# Substitutions in a Minibinder Against a STAS Domain Protein

The binder covers a mostly helical patch on a STAS domain-containing protein from Planctomycetota. Leucines, threonines and a methionine offer nonpolar surface there, while a loop arginine and nearby aspartates offer polar partners.

Target sequence: MAITCEVFGDVLVAHAPEEVVDDTMSPFTNELSNMAERGQKRIVLQLDQSDTFDSAGLTTLLDFQDSLLELGGHLKLSGLTEVGETIFSMTRLDECFDICESVIDAVQSCQSQ

The 69-residue minibinder meets this patch with two helices and starts as: NSESQEERKKRLEKFEEGNEAVVDFFEAIIEEAKENGDEELEKKAKRILKIIKEIFEILKKRMEKRIAQ

All structures and binding effects described here are computed, not measured. Each trial alters the incumbent, the best design so far, and is compared with it.

## Trial 1: F15R+F56M

Binder Phe15, on helix 1, lies against target Arg92 and hydrogen-bonds to it through the backbone. Binder Phe56, on helix 2, covers target Met90, Thr91 and Arg92. Replacing both rings gives a predicted loss. No reliable bound structure emerges, but removing two neighbors of target Arg92 while adding a positive charge is a plausible cause.

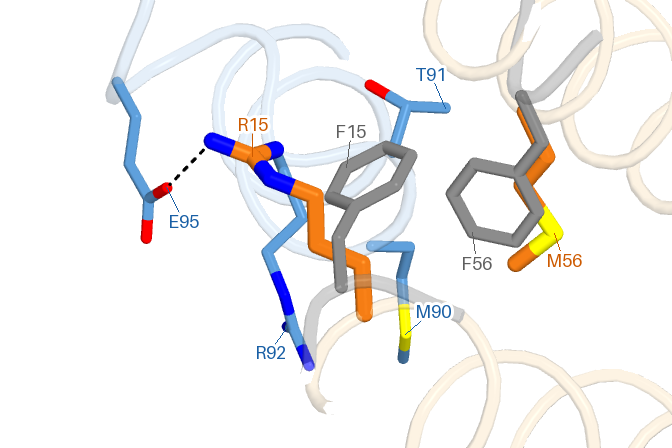
F15R+F56M near target Met90, Thr91, Arg92 and Glu95, with old side chains gray, new ones orange and target residues blue. Dashes in these pictures mark polar contacts in a single prediction; some don't hold up in repeat predictions, and the text doesn't count them.

## Trial 2: R47Y+L59A

On binder helix 2, Arg47 has no lasting partner, whereas Leu59 rests on target Arg92, Leu93 and Cys96. Computed binding goes down sharply, and the binder's placement becomes uncertain. Alanine probably leaves a gap over nonpolar surface, although the tyrosine may share the blame.

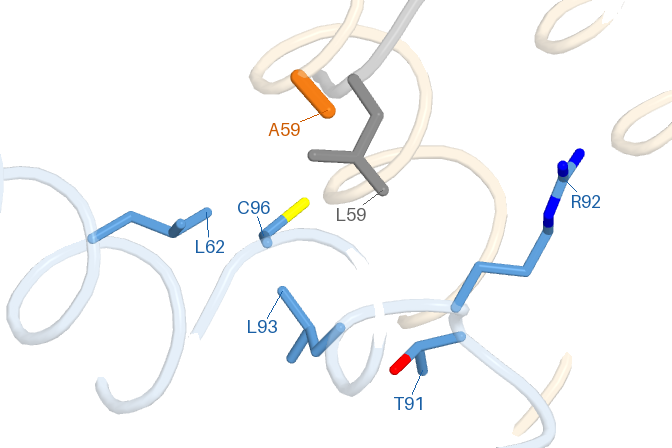
L59A near target Leu62, Arg92, Leu93 and Cys96.

## Trial 3: F15Y

This substitution adds a hydroxyl to binder Phe15, the ring beside target Arg92. The variant underperforms in silico. Tyrosine keeps the old contacts and adds a hydrogen bond to the backbone of target Thr91, so the contacts alone do not explain the result. Perhaps the bond fails to repay the cost of taking the hydroxyl out of water.

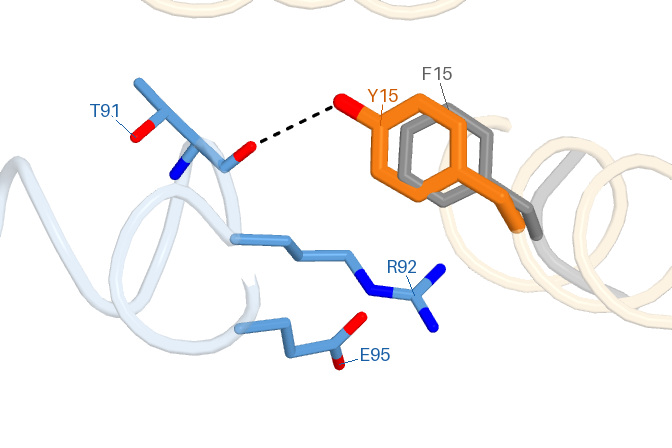
F15Y beside target Thr91, Arg92 and Glu95.

## Trial 4: F26Y

The same hydroxyl now goes onto binder Phe26, which leans on target Met90 from helix 1. It is predicted to be harmless, with no clear benefit, so the incumbent stays. Tyrosine still meets the methionine, suggesting that either ring can supply this contact.

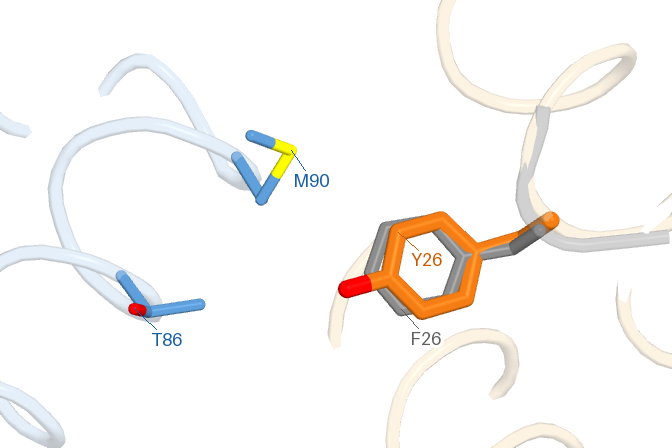
F26Y beside target Thr86 and Met90.

## Trial 5: F15R+E54N

Binder Phe15 adjoins target Arg92, and binder Glu54, on helix 2, touches and hydrogen-bonds to target Ser55. Together the substitutions are predicted to be harmful. Asparagine preserves the serine contacts, while the new arginine forms a salt bridge with target Glu95 but sits close to target Arg92. Repulsion and lost ring packing may outweigh that bridge.

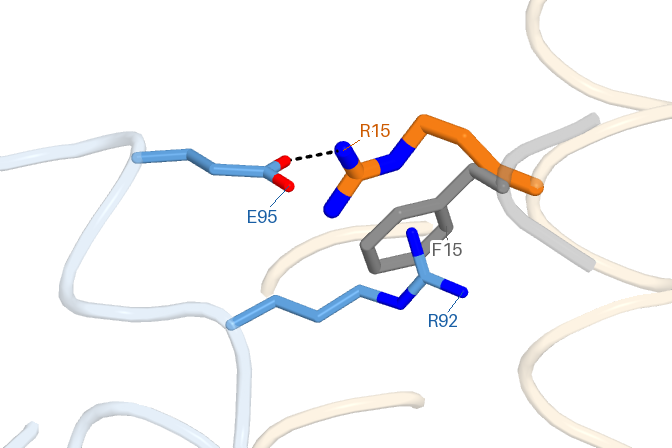
F15R with target Arg92 and Glu95.

## Trial 6: I51T

Binder Ile51, on helix 2, sits against target Asp54. With threonine there, computed binding goes down and no dependable model of the complex results. Threonine keeps the branched shape but is smaller and more polar, so the position seems to need nonpolar bulk.

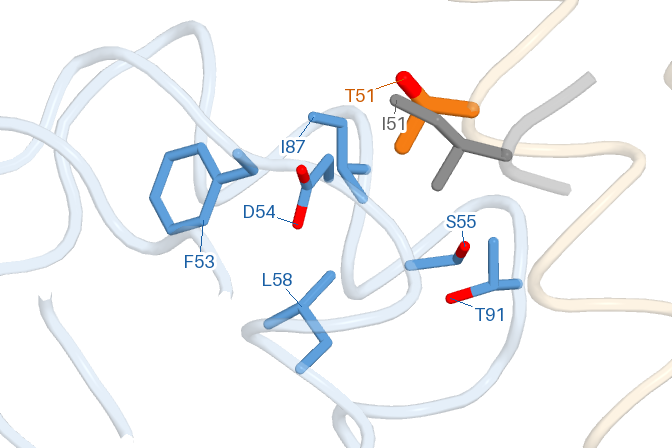
I51T among target Phe53, Asp54, Ser55, Leu58, Ile87 and Thr91.

## Trial 7: I55L

Binder Ile55 reaches from helix 2 to target Ser55, Leu58, Thr91 and Leu93. Its isomer leucine brings a large predicted loss, leaving the bound arrangement unresolved. Size and hydrophobicity hardly change, which points to shape: isoleucine branches at the beta carbon, next to the backbone, and leucine one carbon farther out.

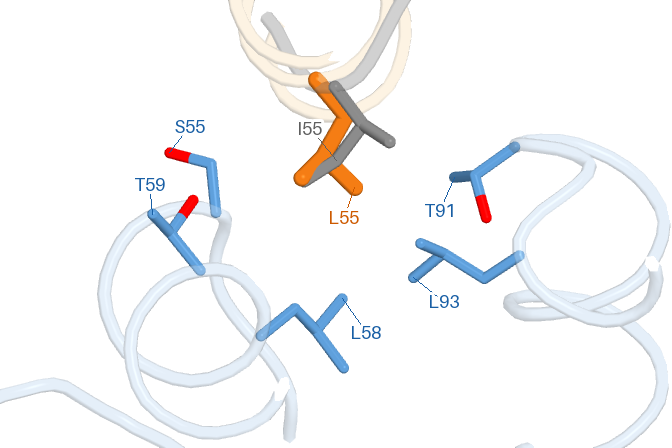
I55L among target Ser55, Leu58, Thr91 and Leu93.

## Trial 8: F15Q+I52Y

Binder Phe15 contacts target Arg92, and binder Ile52, on helix 2, contacts target Met90. This pair of substitutions underperforms in silico. The new contacts cannot be assigned reliably. Glutamine gives up a flat aromatic face and tyrosine may crowd the methionine, so either could be responsible.

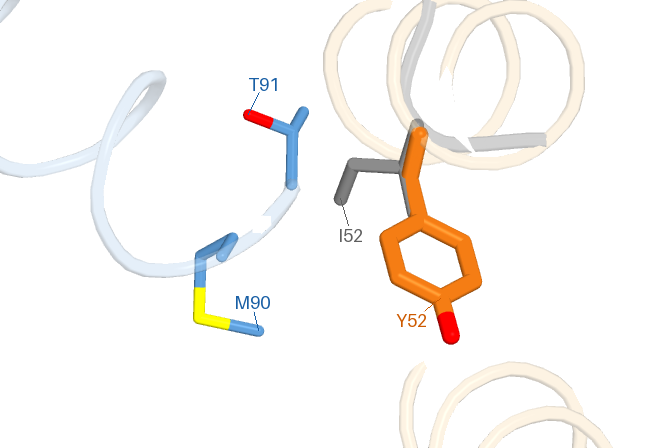
I52Y next to target Met90 and Thr91.

## Trial 9: I55Y

Tyrosine replaces binder Ile55 amid target Ser55, Leu58, Thr91 and Leu93. The change is predicted to be very harmful, and the starting design remains the incumbent. The variant finds no convincing fit. Like leucine, tyrosine lacks a beta branch, and its ring is probably too large for the site.

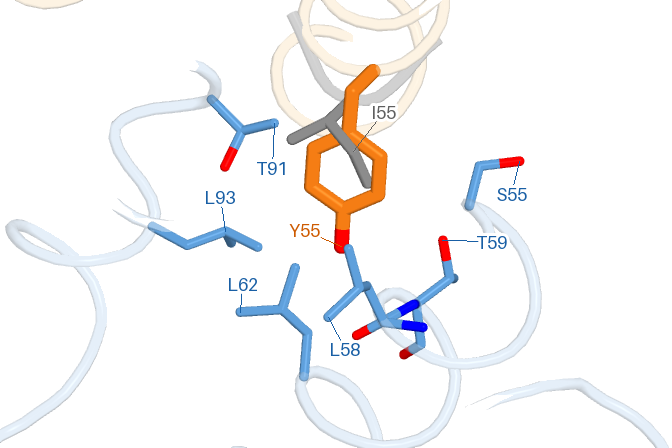
I55Y among target Ser55, Leu58, Leu62, Thr91 and Leu93.

## Trial 10: I58V

Binder Ile58, on helix 2, presses on target Thr59. Trimming it to valine yields a predicted gain, and I58V is carried forward. Valine only grazes target Thr59 and Leu62, so added contact is not the explanation. A shorter side chain may let the helix settle more comfortably.

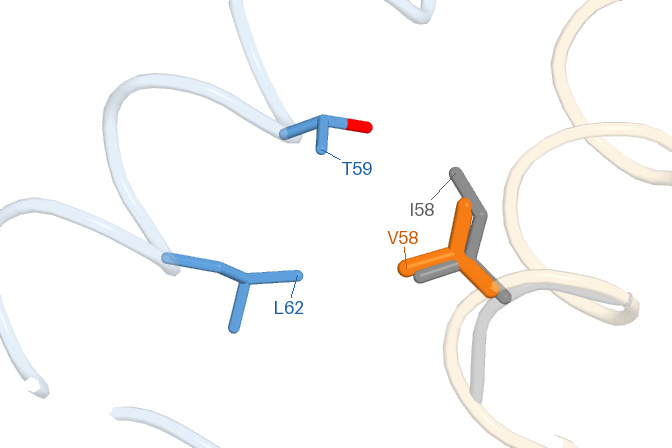
I58V beside target Thr59 and Leu62.

## Trial 11: V22I+R47M

In the new incumbent, binder Val22 on helix 1 just brushes target Met90, and binder Arg47 hydrogen-bonds to the backbone of target Phe53. Computed binding goes up, and both substitutions are kept. Isoleucine lies against target Arg92, while the new methionine has no stable contact. Packing on the arginine may help, but this trial alone cannot divide the credit.

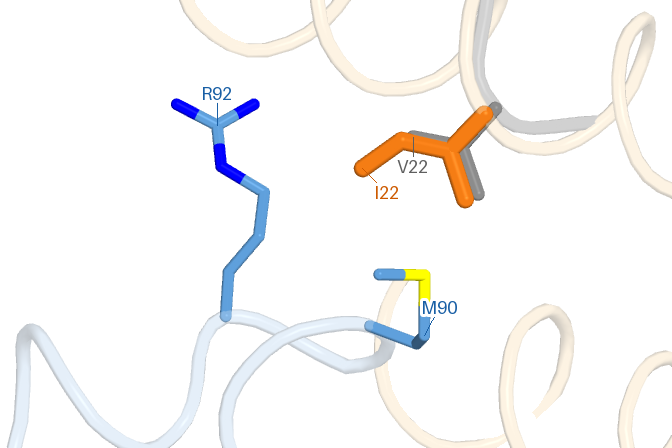
V22I near target Met90 and Arg92.

## Trial 12: I51V

Binder Ile51, still against target Asp54, is shortened by one carbon. The result is a predicted loss. Valine makes only glancing contact with target Phe53, Asp54, Ser55, Leu58 and Thr91. Since both valine and threonine fall short here, side-chain reach probably matters even when polarity is unchanged.

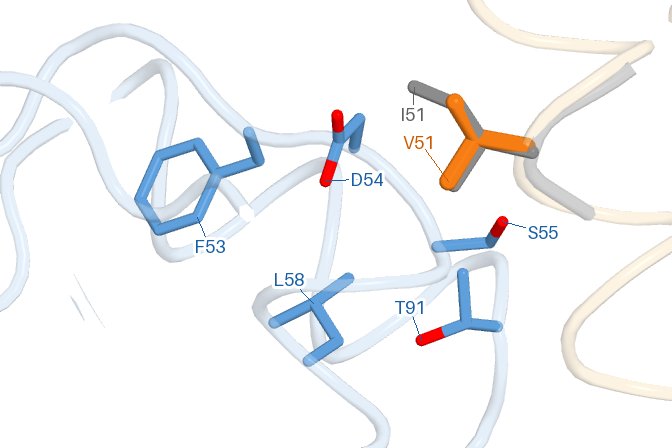
I51V among target Phe53, Asp54, Ser55, Leu58 and Thr91.

## Trial 13: F15A+F56L

Binder Phe15 and Phe56 both touch target Arg92, and the latter also meets target Thr91. The variant underperforms badly in silico. Leucine retains both partners, but alanine scarcely reaches the arginine. New contacts, from binder Ile22 to target Met90 and binder Ile52 to target Thr91, do not compensate. The missing Phe15 ring is the likelier cause, though it is not isolated here.

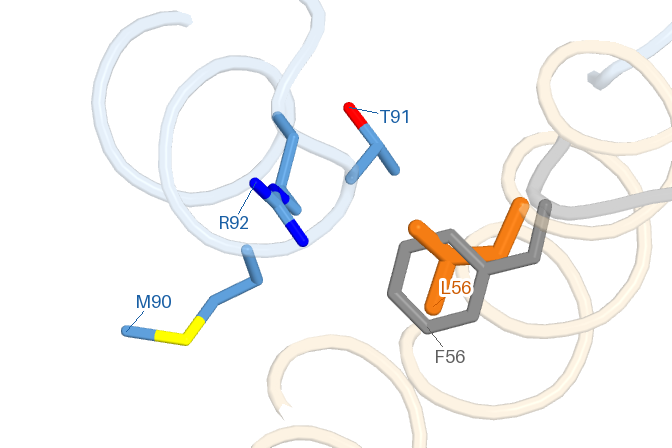
F56L beside target Met90, Thr91 and Arg92.

## Trial 14: I22V

Binder Ile22, resting on target Arg92, returns to valine while binder Met47 stays. Computed binding goes down, so isoleucine is retained. Valine contacts target Met90 instead of the arginine. This reversal isolates position 22 and supports the inference that its extra carbon contributes to the predicted gain in trial 11.

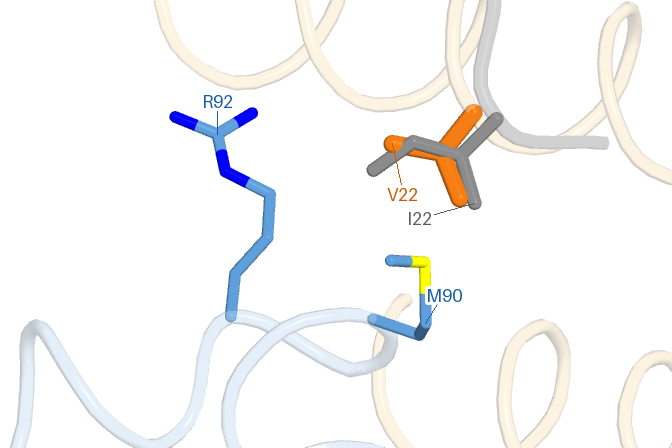
I22V near target Met90 and Arg92.

## Trial 15: Q5R+I55V

Binder Gln5, early in helix 1, makes no persistent contact, while binder Ile55 touches target Ser55, Leu58, Thr91 and Leu93. Computed binding is essentially unchanged, and neither substitution is adopted. The arginine finds no steady partner, and valine keeps all but target Leu58. Set beside leucine and tyrosine, this suggests that beta branching matters more here than filling the whole site.

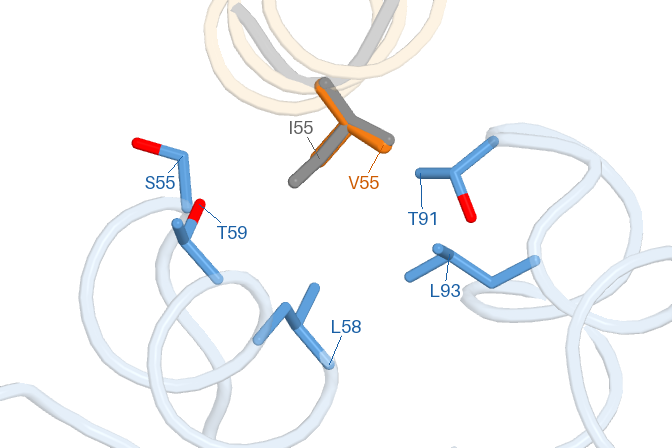
I55V among target Ser55, Leu58, Thr91 and Leu93.

## Trial 16: F26Y+I48Q

Binder Phe26 lies on target Met90, and binder Ile48, on helix 2, lies on target Ile87. The pair outperforms the incumbent in silico and is carried forward.

Binder Gln48 and Ile51 now pack against target Met90, which the tyrosine only skims, and binder Val58 closes on target Thr59. Binder Ile51 leaves target Asp54, and binder Arg62 loses a salt bridge to target Asp63. Helix 2 thus appears to reseat. The neutral result for F26Y alone hints that glutamine drives this, but the two may cooperate.

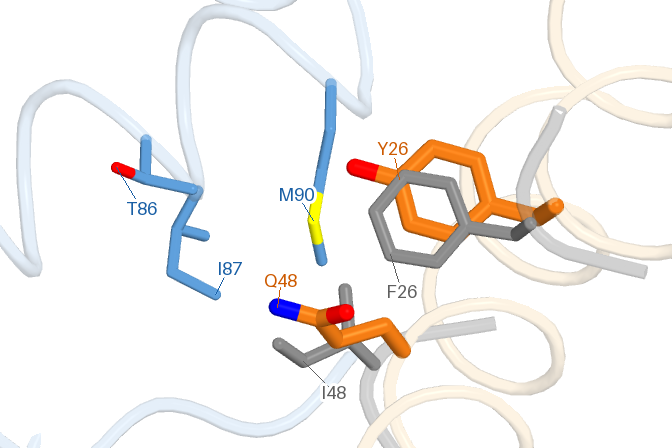
F26Y+I48Q near target Thr86, Ile87 and Met90.

## Trial 17: F15Y+R62L

Binder Phe15 still adjoins target Arg92. Binder Arg62, on helix 2, lies along target Leu62 and forms a salt bridge with target Asp66. A large predicted loss follows, with no trustworthy bound structure. F15Y alone is already unfavorable in the starting design, and leucine's inability to pair with the aspartate probably adds to the cost.

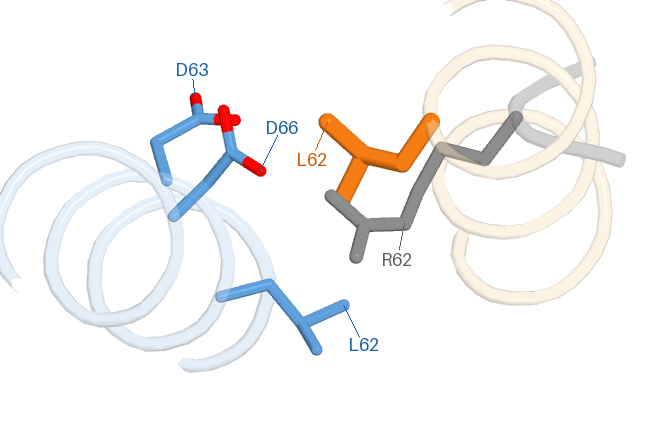
R62L near target Leu62, Asp63 and Asp66.

## Trial 18: Y26F+I51V

Binder Tyr26 lightly touches target Met90, and binder Ile51 packs against it. Computed binding goes down steeply, and the incumbent stands. Phenylalanine regains the methionine while valine turns to target Asp54, apparently undoing the reseating. The drop exceeds that for I51V alone, so the hydroxyl may matter alongside binder Gln48, although the two trials start from different incumbents.

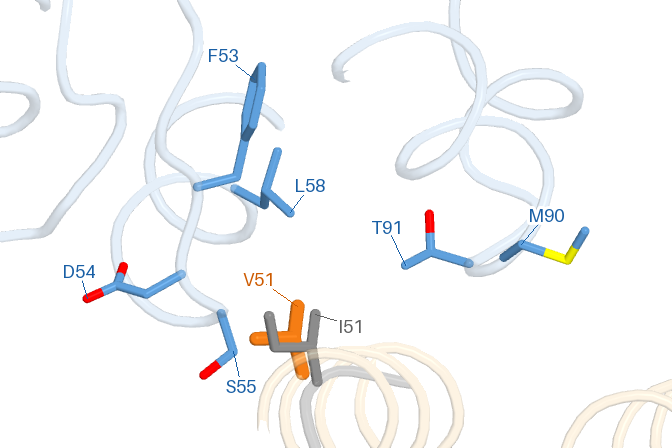
I51V among target Phe53, Asp54, Leu58, Met90 and Thr91.

## The final design: V22I+F26Y+R47M+I48Q+I58V

The best design overall comes from trial 16, and it far outperforms the starting design in silico, with a confidently modelled interface.

Final sequence: NSESQEERKKRLEKFEEGNEAIVDFYEAIIEEAKENGDEELEKKAKMQLKIIKEIFEVLKKRMEKRIAQ

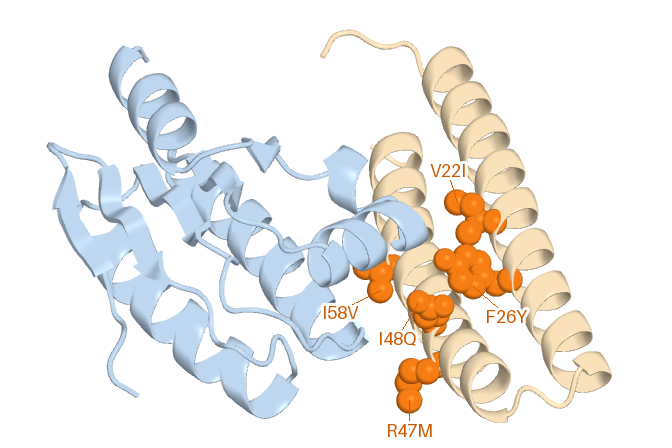
The whole final complex, with the target pale blue, the binder pale orange and side chains that differ from the start as orange spheres.

## What this target wants from a binder

The predictions favor a binder that surrounds the target stretch from Met90 to Leu93. Around target Arg92, they favor phenylalanine at binder position 15 and isoleucine at 22, accompanied by binder Phe56 and a hydrogen bond from the untested Asn19. Target Met90 is covered by binder Gln48, Ile51 and Ile52, with Gln48 favored in combination with Tyr26.

Farther along helix 2, the models prefer a beta-branched nonpolar residue at binder position 55 and the smaller valine at 58. Binder Glu54 supplies a hydrogen bond to target Ser55. Paired substitutions suggest keeping binder Leu59 over target Leu93 and Cys96, and binder Arg62 opposite target Asp66.

The predictions disfavor replacing binder Phe15, shrinking position 51, and placing leucine or tyrosine at 55. A new hydrogen bond or salt bridge does not ensure a predicted gain on this surface, where a single carbon or a moved branch can change the outcome.